# Side-chain replacements in a minibinder against a DUF433 domain-containing protein

The target was a DUF433 domain-containing protein from Cyanophyceae.

Target sequence: MSQAVVNIGSLITTSPDLQSGRPIIAGTGTSVRRIVTLYKQGDSADKIVADKPYLTLAQVHAALAYYYANQQIIDQDLEAEATEYERLASQLS

Starting minibinder sequence: MNKEEYTKLAKEIFEKREAELKAEGVSETKLKLIRVDFNRGLEDFLDEVSGILAGKPTYSEEEEREARKLFDGFLRELERKIEKVLQ

Backbone model:
């Protein structure tokens, strides 16, 4: 059985049918945002794979690399969502 | 069902529920909160179900039942959160 060289860029993809077009790990429903959130909470890539064994270390590291290459956009999206939710929730109290 | 099909089904179910709430006079602020809850819940479901469905062209009957159980749980939790917002 031959082994193909993996194009690391192909490990992350977008689909308008999944996650509203946000980047995901290809072949899964796991978003780059989910990986970044876990990583920022202190989970290592090894811990993430231990918890999500359908992922490989290559996939997790590709998601993190994608994040750092697009950090400003992804961080702004995360912050904007949290801020808007808090604003809306405060209007109910 | 695959993750794309689950996403489409979830959106159809939510859009119907959202229209019902709007017709009942639920405020735009509450509708916006409910949509955020839906989007967050769907993201969690897709991540969780990937443990069953990721990387597979076909699924056993057991895998399909387990994936549907997770989906039903997501829908129940969504309804619980809707009820909380409407209080």
């Amino acid at each position: 059985m031959s082994q193909a060289v993996v194009n690391i860029g192909s490990l992350i993809t977008t689909s308008p049918d999944l996650q509203s077009g946000r980047p995901i790990i290809a072949g899964t429903g796991t978003s780059v945002r989910r990986i970044v959130t876990l990583y920022k909470q202190g989970d290592s890539a090894d811990k993430i794979v231990a918890d999500k064994p359908y992922l490989t270390l290559a996939q997790v590291h590709a998601a993190l690399a994608y994040y750092y290459a697009n950090q400003q956009i992804i961080d702004q999206d995360l912050e904007a969502e949290a801020t808007e939710y808090e604003r809306l929730a405060s209007q109910l109290s | 069902m695959n993750k794309e099909e689950y996403t489409k089904l979830a959106k159809e179910i939510f859009e119907k529920r959202e229209a019902e709430l709007k017709a009942e006079g639920v405020s735009e602020t509450k509708l916006k909160l409910i949509r955020v809850d839906f989007n967050r819940g769907l993201e969690d479901f897709l991540d969780e179900v990937s443990g069953i469905l990721a990387g597979k062209p076909t699924y056993s009957e057991e895998e399909e039942r387990e994936a549907r159980k997770l989906f039903d749980g997501f829908l129940r939790e969504l309804e619980r959160k809707i009820e909380k917002v409407l209080q």

All structures and outcomes described here were computed with a predictive model rather than measured, and real binding may differ.

## V to M at position 36

Replacement of V with M at position 36, in helix 2 of the binder, was predicted to boost binding greatly. V36 had rested against target Y85 alone, whereas M36 also reached E81 and E84 on the same target helix. Nearby, binder D37 gained packing against Y85, and binder R40 formed a salt bridge with E81. The long, flexible methionine probably covered a surface that valine was too short to span. This variant became the template, the best design so far and the basis for further replacements.

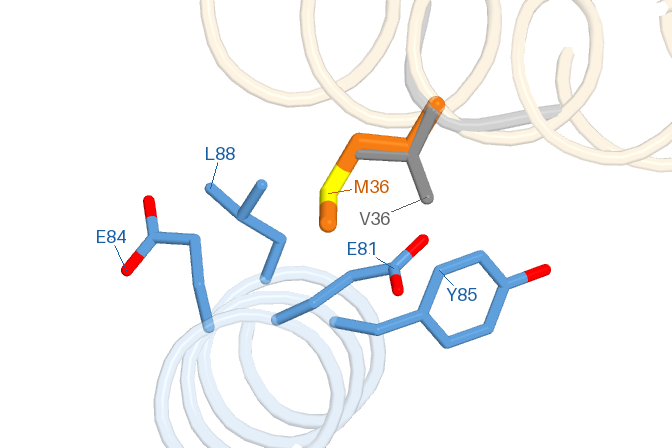
V to M at position 36, with the old side chain in gray, the new one in orange and target E81, E84, Y85 and L88 in blue. Dashes in these pictures mark polar contacts in a single prediction; the text follows the consensus of the predictions, so the two can differ.

## E to M at position 43

The variant with E to M at position 43 was inferior to the template by the score. E43, in helix 2, had made a hydrogen bond to target S31 and a salt bridge to target R33, while M43 only lay against target Q19. Binder E4, L46 and A54 also lost packing contacts. Nonpolar contact apparently could not make up for the polar bonds of the carboxylate, and E43 was kept.

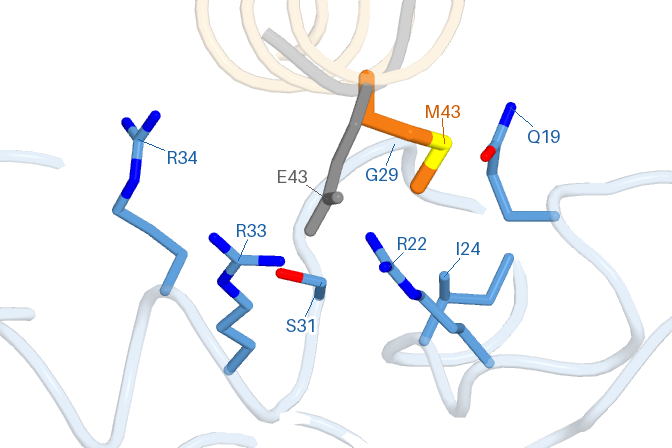
E to M at position 43, with target residues including Q19, S31 and R33.

## L to Y at position 33 and D to T at position 37

Together, L to Y at position 33 and D to T at position 37 were predicted to be tolerated, with little net change. Y33 preserved the leucine's packing against target Y85, L88 and L92, and added contact with A89 and a hydrogen bond to Y85. T37 still hydrogen-bonded to Y85 but no longer packed against it. The two helix 2 replacements may each have been neutral or may have offset one another. Neither was carried forward.

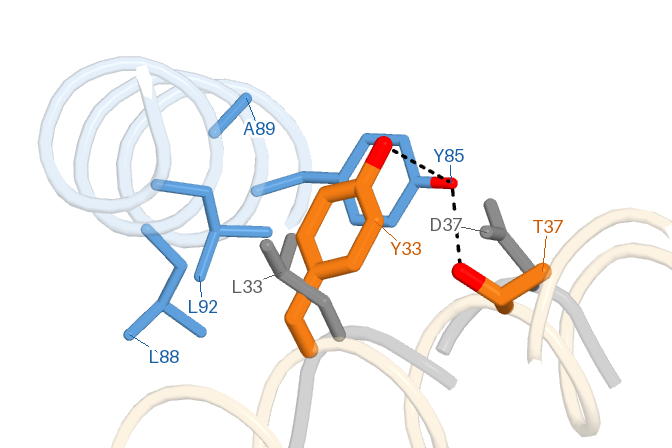
L to Y at position 33 and D to T at position 37, with target Y85, L88, A89 and L92.

## M to R at position 36

Changing M to R at position 36 was expected to hurt severely. The variant could not be placed reliably on the target, so no new contacts could be assigned. Target E81 and E84 might seem natural partners for arginine, but the result suggested that uncharged packing against them and Y85 mattered more than an opposite charge. The template retained M36.

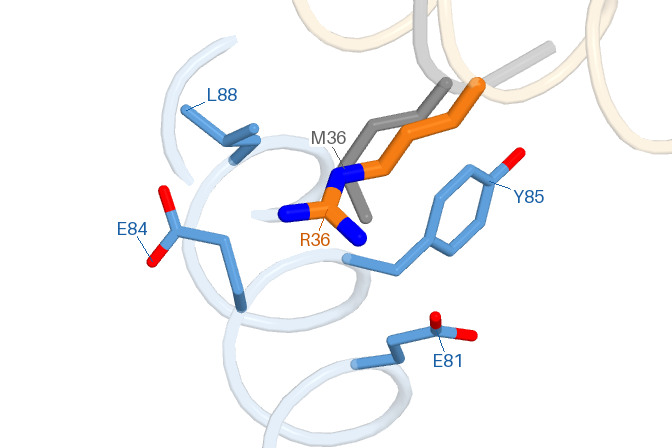
M to R at position 36, with target E81, E84, Y85 and L88.

## D to A at position 47

The replacement of D with A at position 47 was predicted to diminish binding. In the template, this helix 2 aspartate formed hydrogen bonds with target T30 and Y54 and salt bridges with target R34 and K52, alongside backbone bonds to G29 and Y54. A47 touched T30 and kept only the backbone bond to Y54. Removal of the carboxylate from this polar, positively charged site was the likely cause, and D47 stayed.

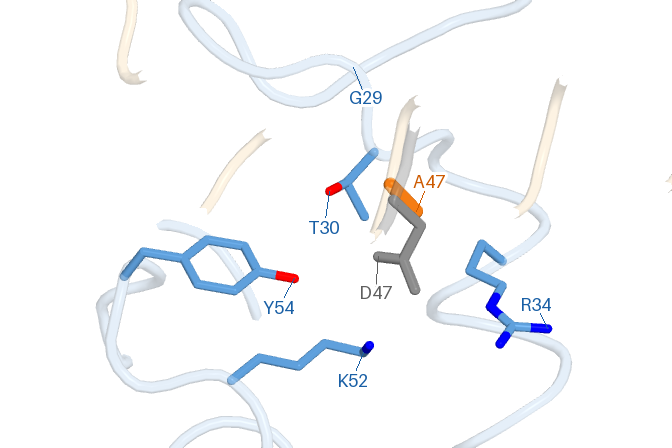
D to A at position 47, with target G29, T30, R34, K52 and Y54.

## E to D at position 43 and D to E at position 47

A variant combining E to D at position 43 with D to E at position 47 was far inferior by the score. The shorter D43 contacted target Q19 instead of S31 and R33. The longer E47 kept a salt bridge with target R34 but lost the one with K52, as well as the hydrogen bonds to G29, T30 and Y54. Because both charges were conserved, side-chain length appeared to matter, although this variant could not apportion the loss between the positions. The pair was discarded.

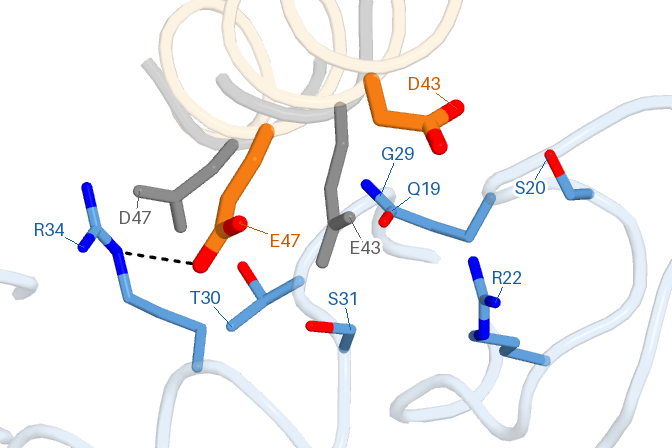
E to D at position 43 and D to E at position 47, with target residues including Q19, T30, S31 and R34.

## M to H at position 36 and D to E at position 37

Pairing M to H at position 36 with D to E at position 37 was predicted to be highly damaging. Both original residues had packed against target Y85, and D37 had also hydrogen-bonded to it. No dependable bound arrangement emerged for the variant, so contacts could not explain the loss or tie it to either replacement. The template was unchanged.

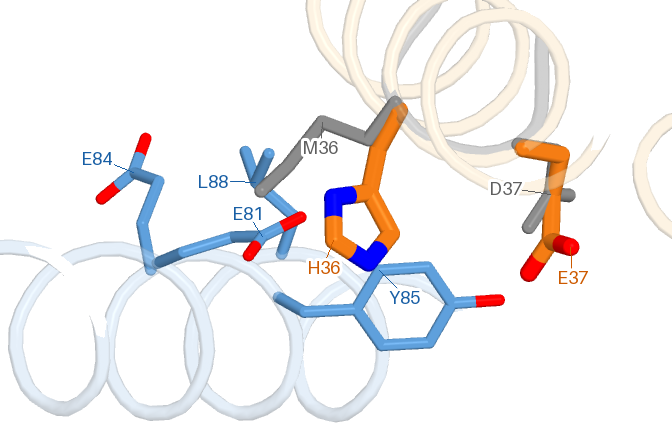
M to H at position 36 and D to E at position 37, laid onto the template's pose, with target E81, E84, Y85 and L88.

## T to I at position 29

T to I at position 29 was expected neither to help nor to hurt. In helix 2, I29 gave up the threonine's hydrogen bond to target Q91, still packed against that residue and also reached target L88. Elsewhere, binder T7 came into contact with target L18. The added nonpolar contact may have roughly balanced the lost bond, and the replacement was not adopted.

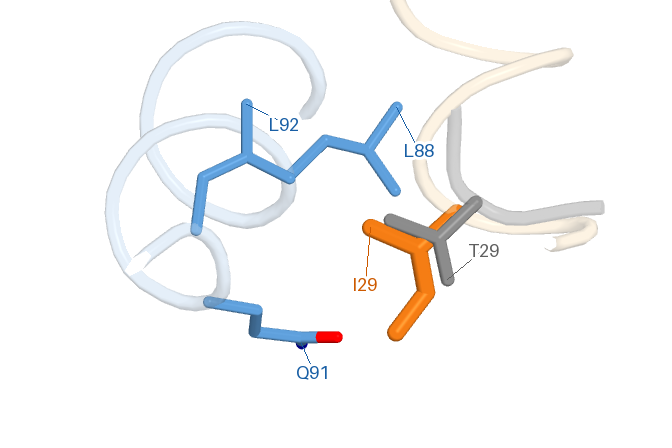
T to I at position 29, with target L88, Q91 and L92.

## K to M at position 32 and D to N at position 47

Binding was predicted to diminish sharply with K to M at position 32 and D to N at position 47. M32 kept the lysine's contact with target L88 and removed a positive charge from beside target R87, which in principle should be favorable. N47 made new hydrogen bonds to target Q19 and the S31 backbone, but lost the salt bridges to R34 and K52 and the side-chain bonds to T30 and Y54. Neutralizing position 47 was the more plausible cause, though neither replacement was examined alone. Both were dropped.

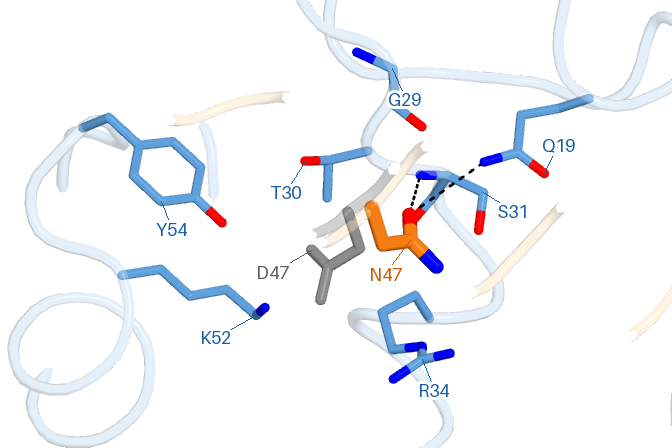
D to N at position 47, with target residues including Q19, S31, R34, K52 and Y54.

## M to L at position 36 and S to W at position 50

The combination of M to L at position 36 and S to W at position 50 was markedly inferior by the score. L36 reached only target Y85, as the starting valine had. W50, in helix 2, packed against target G27, T28 and Y54 and hydrogen-bonded to the backbone of G27 in place of G29. Binder K3, E4 and L46 lost contacts with the target loops. Reduced reach at position 36, added bulk at position 50 or both could have been responsible, and the template stood.

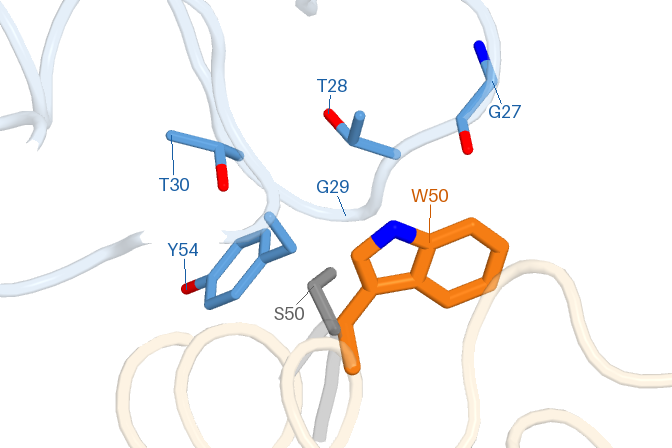
S to W at position 50, with target G27, T28, G29, T30 and Y54.

## M to K at position 36

On its own, M to K at position 36 was predicted to be very damaging. K36 lay against target E84, Y85 and L88, but lost contact with E81 and formed no salt bridge with either glutamate. Binder E43 gained a salt bridge to target R22, while binder L46 lost its packing and binder D47 lost a hydrogen bond to target Y54. Lysine resembles methionine in length and flexibility, so its charge was the probable liability, consistent with the arginine result. M36 was retained.

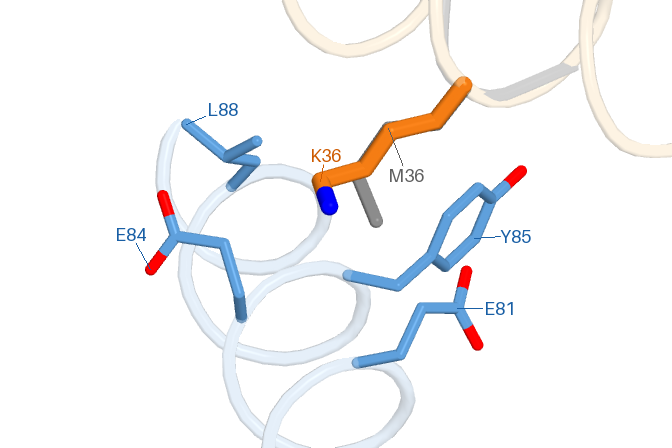
M to K at position 36, with target E81, E84, Y85 and L88.

## L to S at position 46

The change from L to S at position 46 was predicted to be tolerated, leaving the variant about level with the template. S46, in helix 2, still touched target G29 but no longer reached Q19, and binder E4 lost contact with target L18. These contacts seemed to contribute little, in contrast to those of the neighboring binder residue D47. The template kept L46.

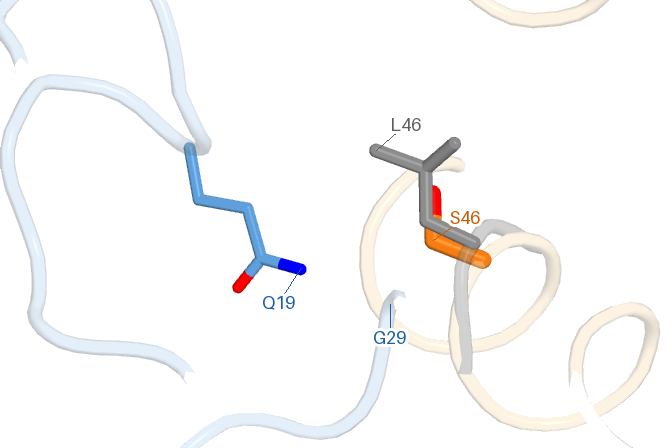
L to S at position 46, with target Q19 and G29.

## T to V at position 29 and D to L at position 44

Introduced together, T to V at position 29 and D to L at position 44 were predicted to be advantageous. V29 packed against target L88 and Q91 without the threonine's hydrogen bond. L44, also in helix 2, exchanged a salt bridge with target R34 for packing against that arginine, which remained paired with binder D47. Isoleucine at position 29 had made similar contacts without benefit, hinting at a role for L44, but no variant separated the two replacements. Both entered the new template.

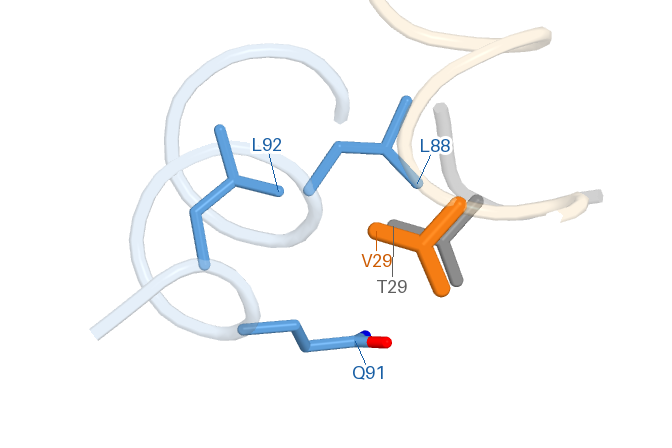
T to V at position 29, with target L88, Q91 and L92.

## R to V at position 40 and S to T at position 50

With R to V at position 40 and S to T at position 50, the variant was about equal to the template by the score. V40, in helix 2, only grazed target E81, losing the arginine's salt bridge to it and its packing against Y85. T50 reproduced the serine's contacts with target T28, Y54 and the G29 backbone. Binder D47 and G55 also lost interactions, so the contacts did not readily explain the even outcome. Neither replacement was kept.

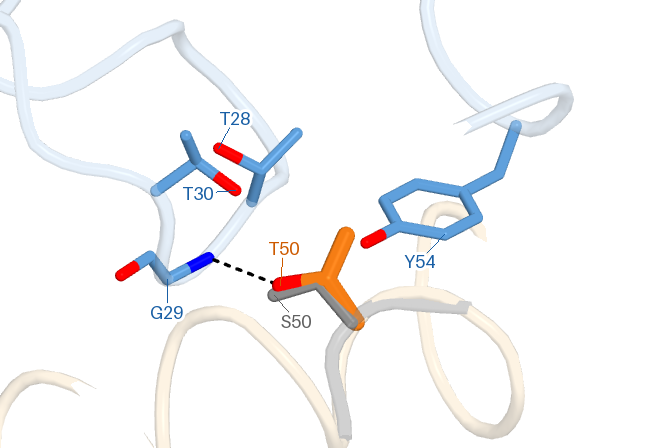
S to T at position 50, with target T28, G29, T30 and Y54.

## D to Q at position 47

D to Q at position 47 was expected to hurt greatly. The prediction gave no trustworthy placement of the binder, leaving the glutamine's contacts unknown. Glutamine is both neutral and longer than aspartate, and presumably could not sustain the network with target T30, R34, K52 and Y54. D47 remained in the template.

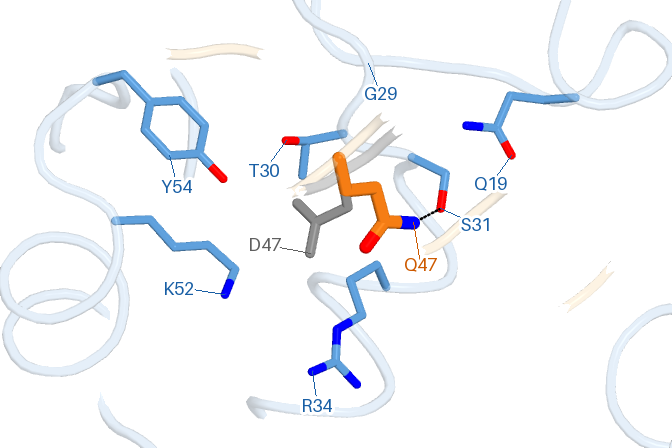
D to Q at position 47, with target residues including T30, R34, K52 and Y54.

## K to M at position 3

Replacing K with M at position 3, in helix 1, was predicted to boost binding. K3 had packed against target L18, T28 and G29, whereas M3 touched only T28, so the contacts alone did not account for the gain. One possibility was that an uncharged side chain sat more comfortably beside loop residues that had offered lysine no salt bridge. This variant became the template.

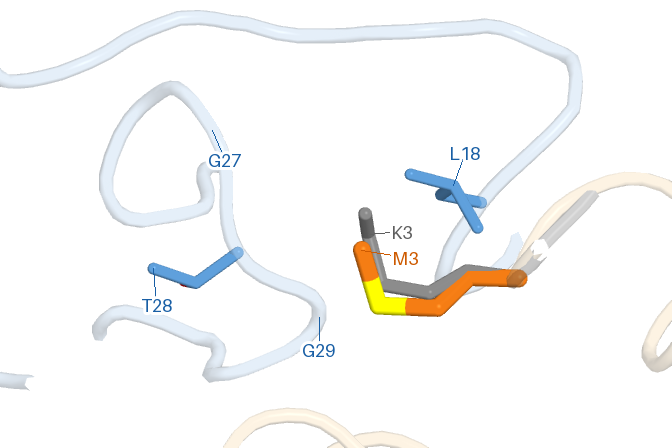
K to M at position 3, with target L18, G27, T28 and G29.

## E to D at position 43

As a single replacement, E to D at position 43 was predicted to be damaging. D43 kept the packing and backbone hydrogen bond with target Q19, but lost the hydrogen bond to S31 and the salt bridge to R33. Binder L44 and L46 also lost packing, while binder T7 and D47 gained bonds to the target backbone. Taken with the methionine variant, this suggested that the position needed both a negative charge and the reach of glutamate. E43 was retained.

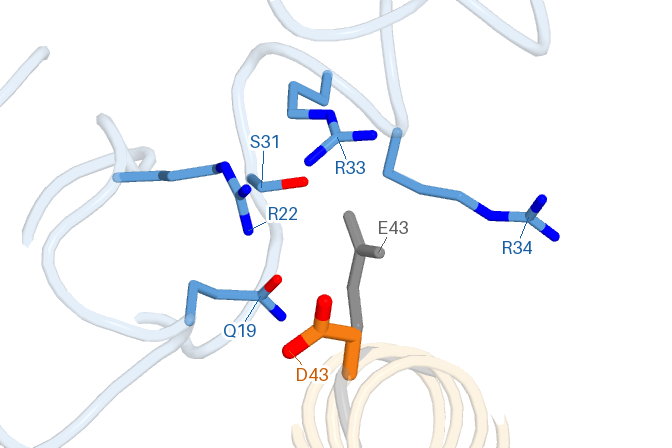
E to D at position 43, with target Q19, R22, S31, R33 and R34.

## The design with M3, V29, M36 and L44

The best design overall carried K to M at position 3, T to V at position 29, V to M at position 36 and D to L at position 44. It was far superior to the starting minibinder by the score, and its interface was predicted with confidence.

Final sequence: MNMEEYTKLAKEIFEKREAELKAEGVSEVKLKLIRMDFNRGLELFLDEVSGILAGKPTYSEEEEREARKLFDGFLRELERKIEKVLQ

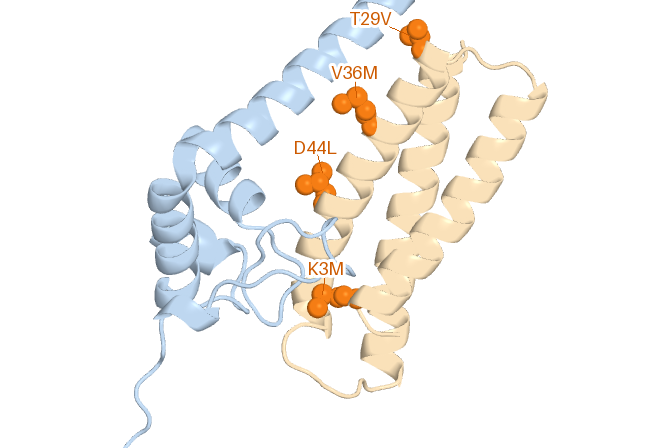
The whole final complex, with the target in pale blue, the binder in pale orange and the side chains that differ from the start as orange spheres.

## What the predictions favored

The predictions favored a binder whose helix 2 presented mostly nonpolar side chains to the target helix spanning E81 to L92, and acids of the proper length to the region around target R33 and R34. At binder position 36, the preference was for methionine, long, unbranched and uncharged, lying across target E81, E84 and Y85. Position 47 called for aspartate, which linked target T30, R34, K52 and Y54. Position 43 called for glutamate, which reached target S31 and R33. Smaller predicted gains came from methionine at position 3 and from valine at position 29 together with leucine at position 44.

Binder position 46 accepted serine, and positions 33 and 37, like 40 and 50, accepted the paired replacements Y33 with T37 and V40 with T50. The predictions argued against a positive charge or a short side chain at position 36, despite the nearby target glutamates, and against removing the charge or altering the length of the acids at positions 43 and 47. Histidine or leucine at position 36, glutamate at position 37 and tryptophan at position 50 appeared only in unfavorable pairs, so they remained suspect without being individually ruled out.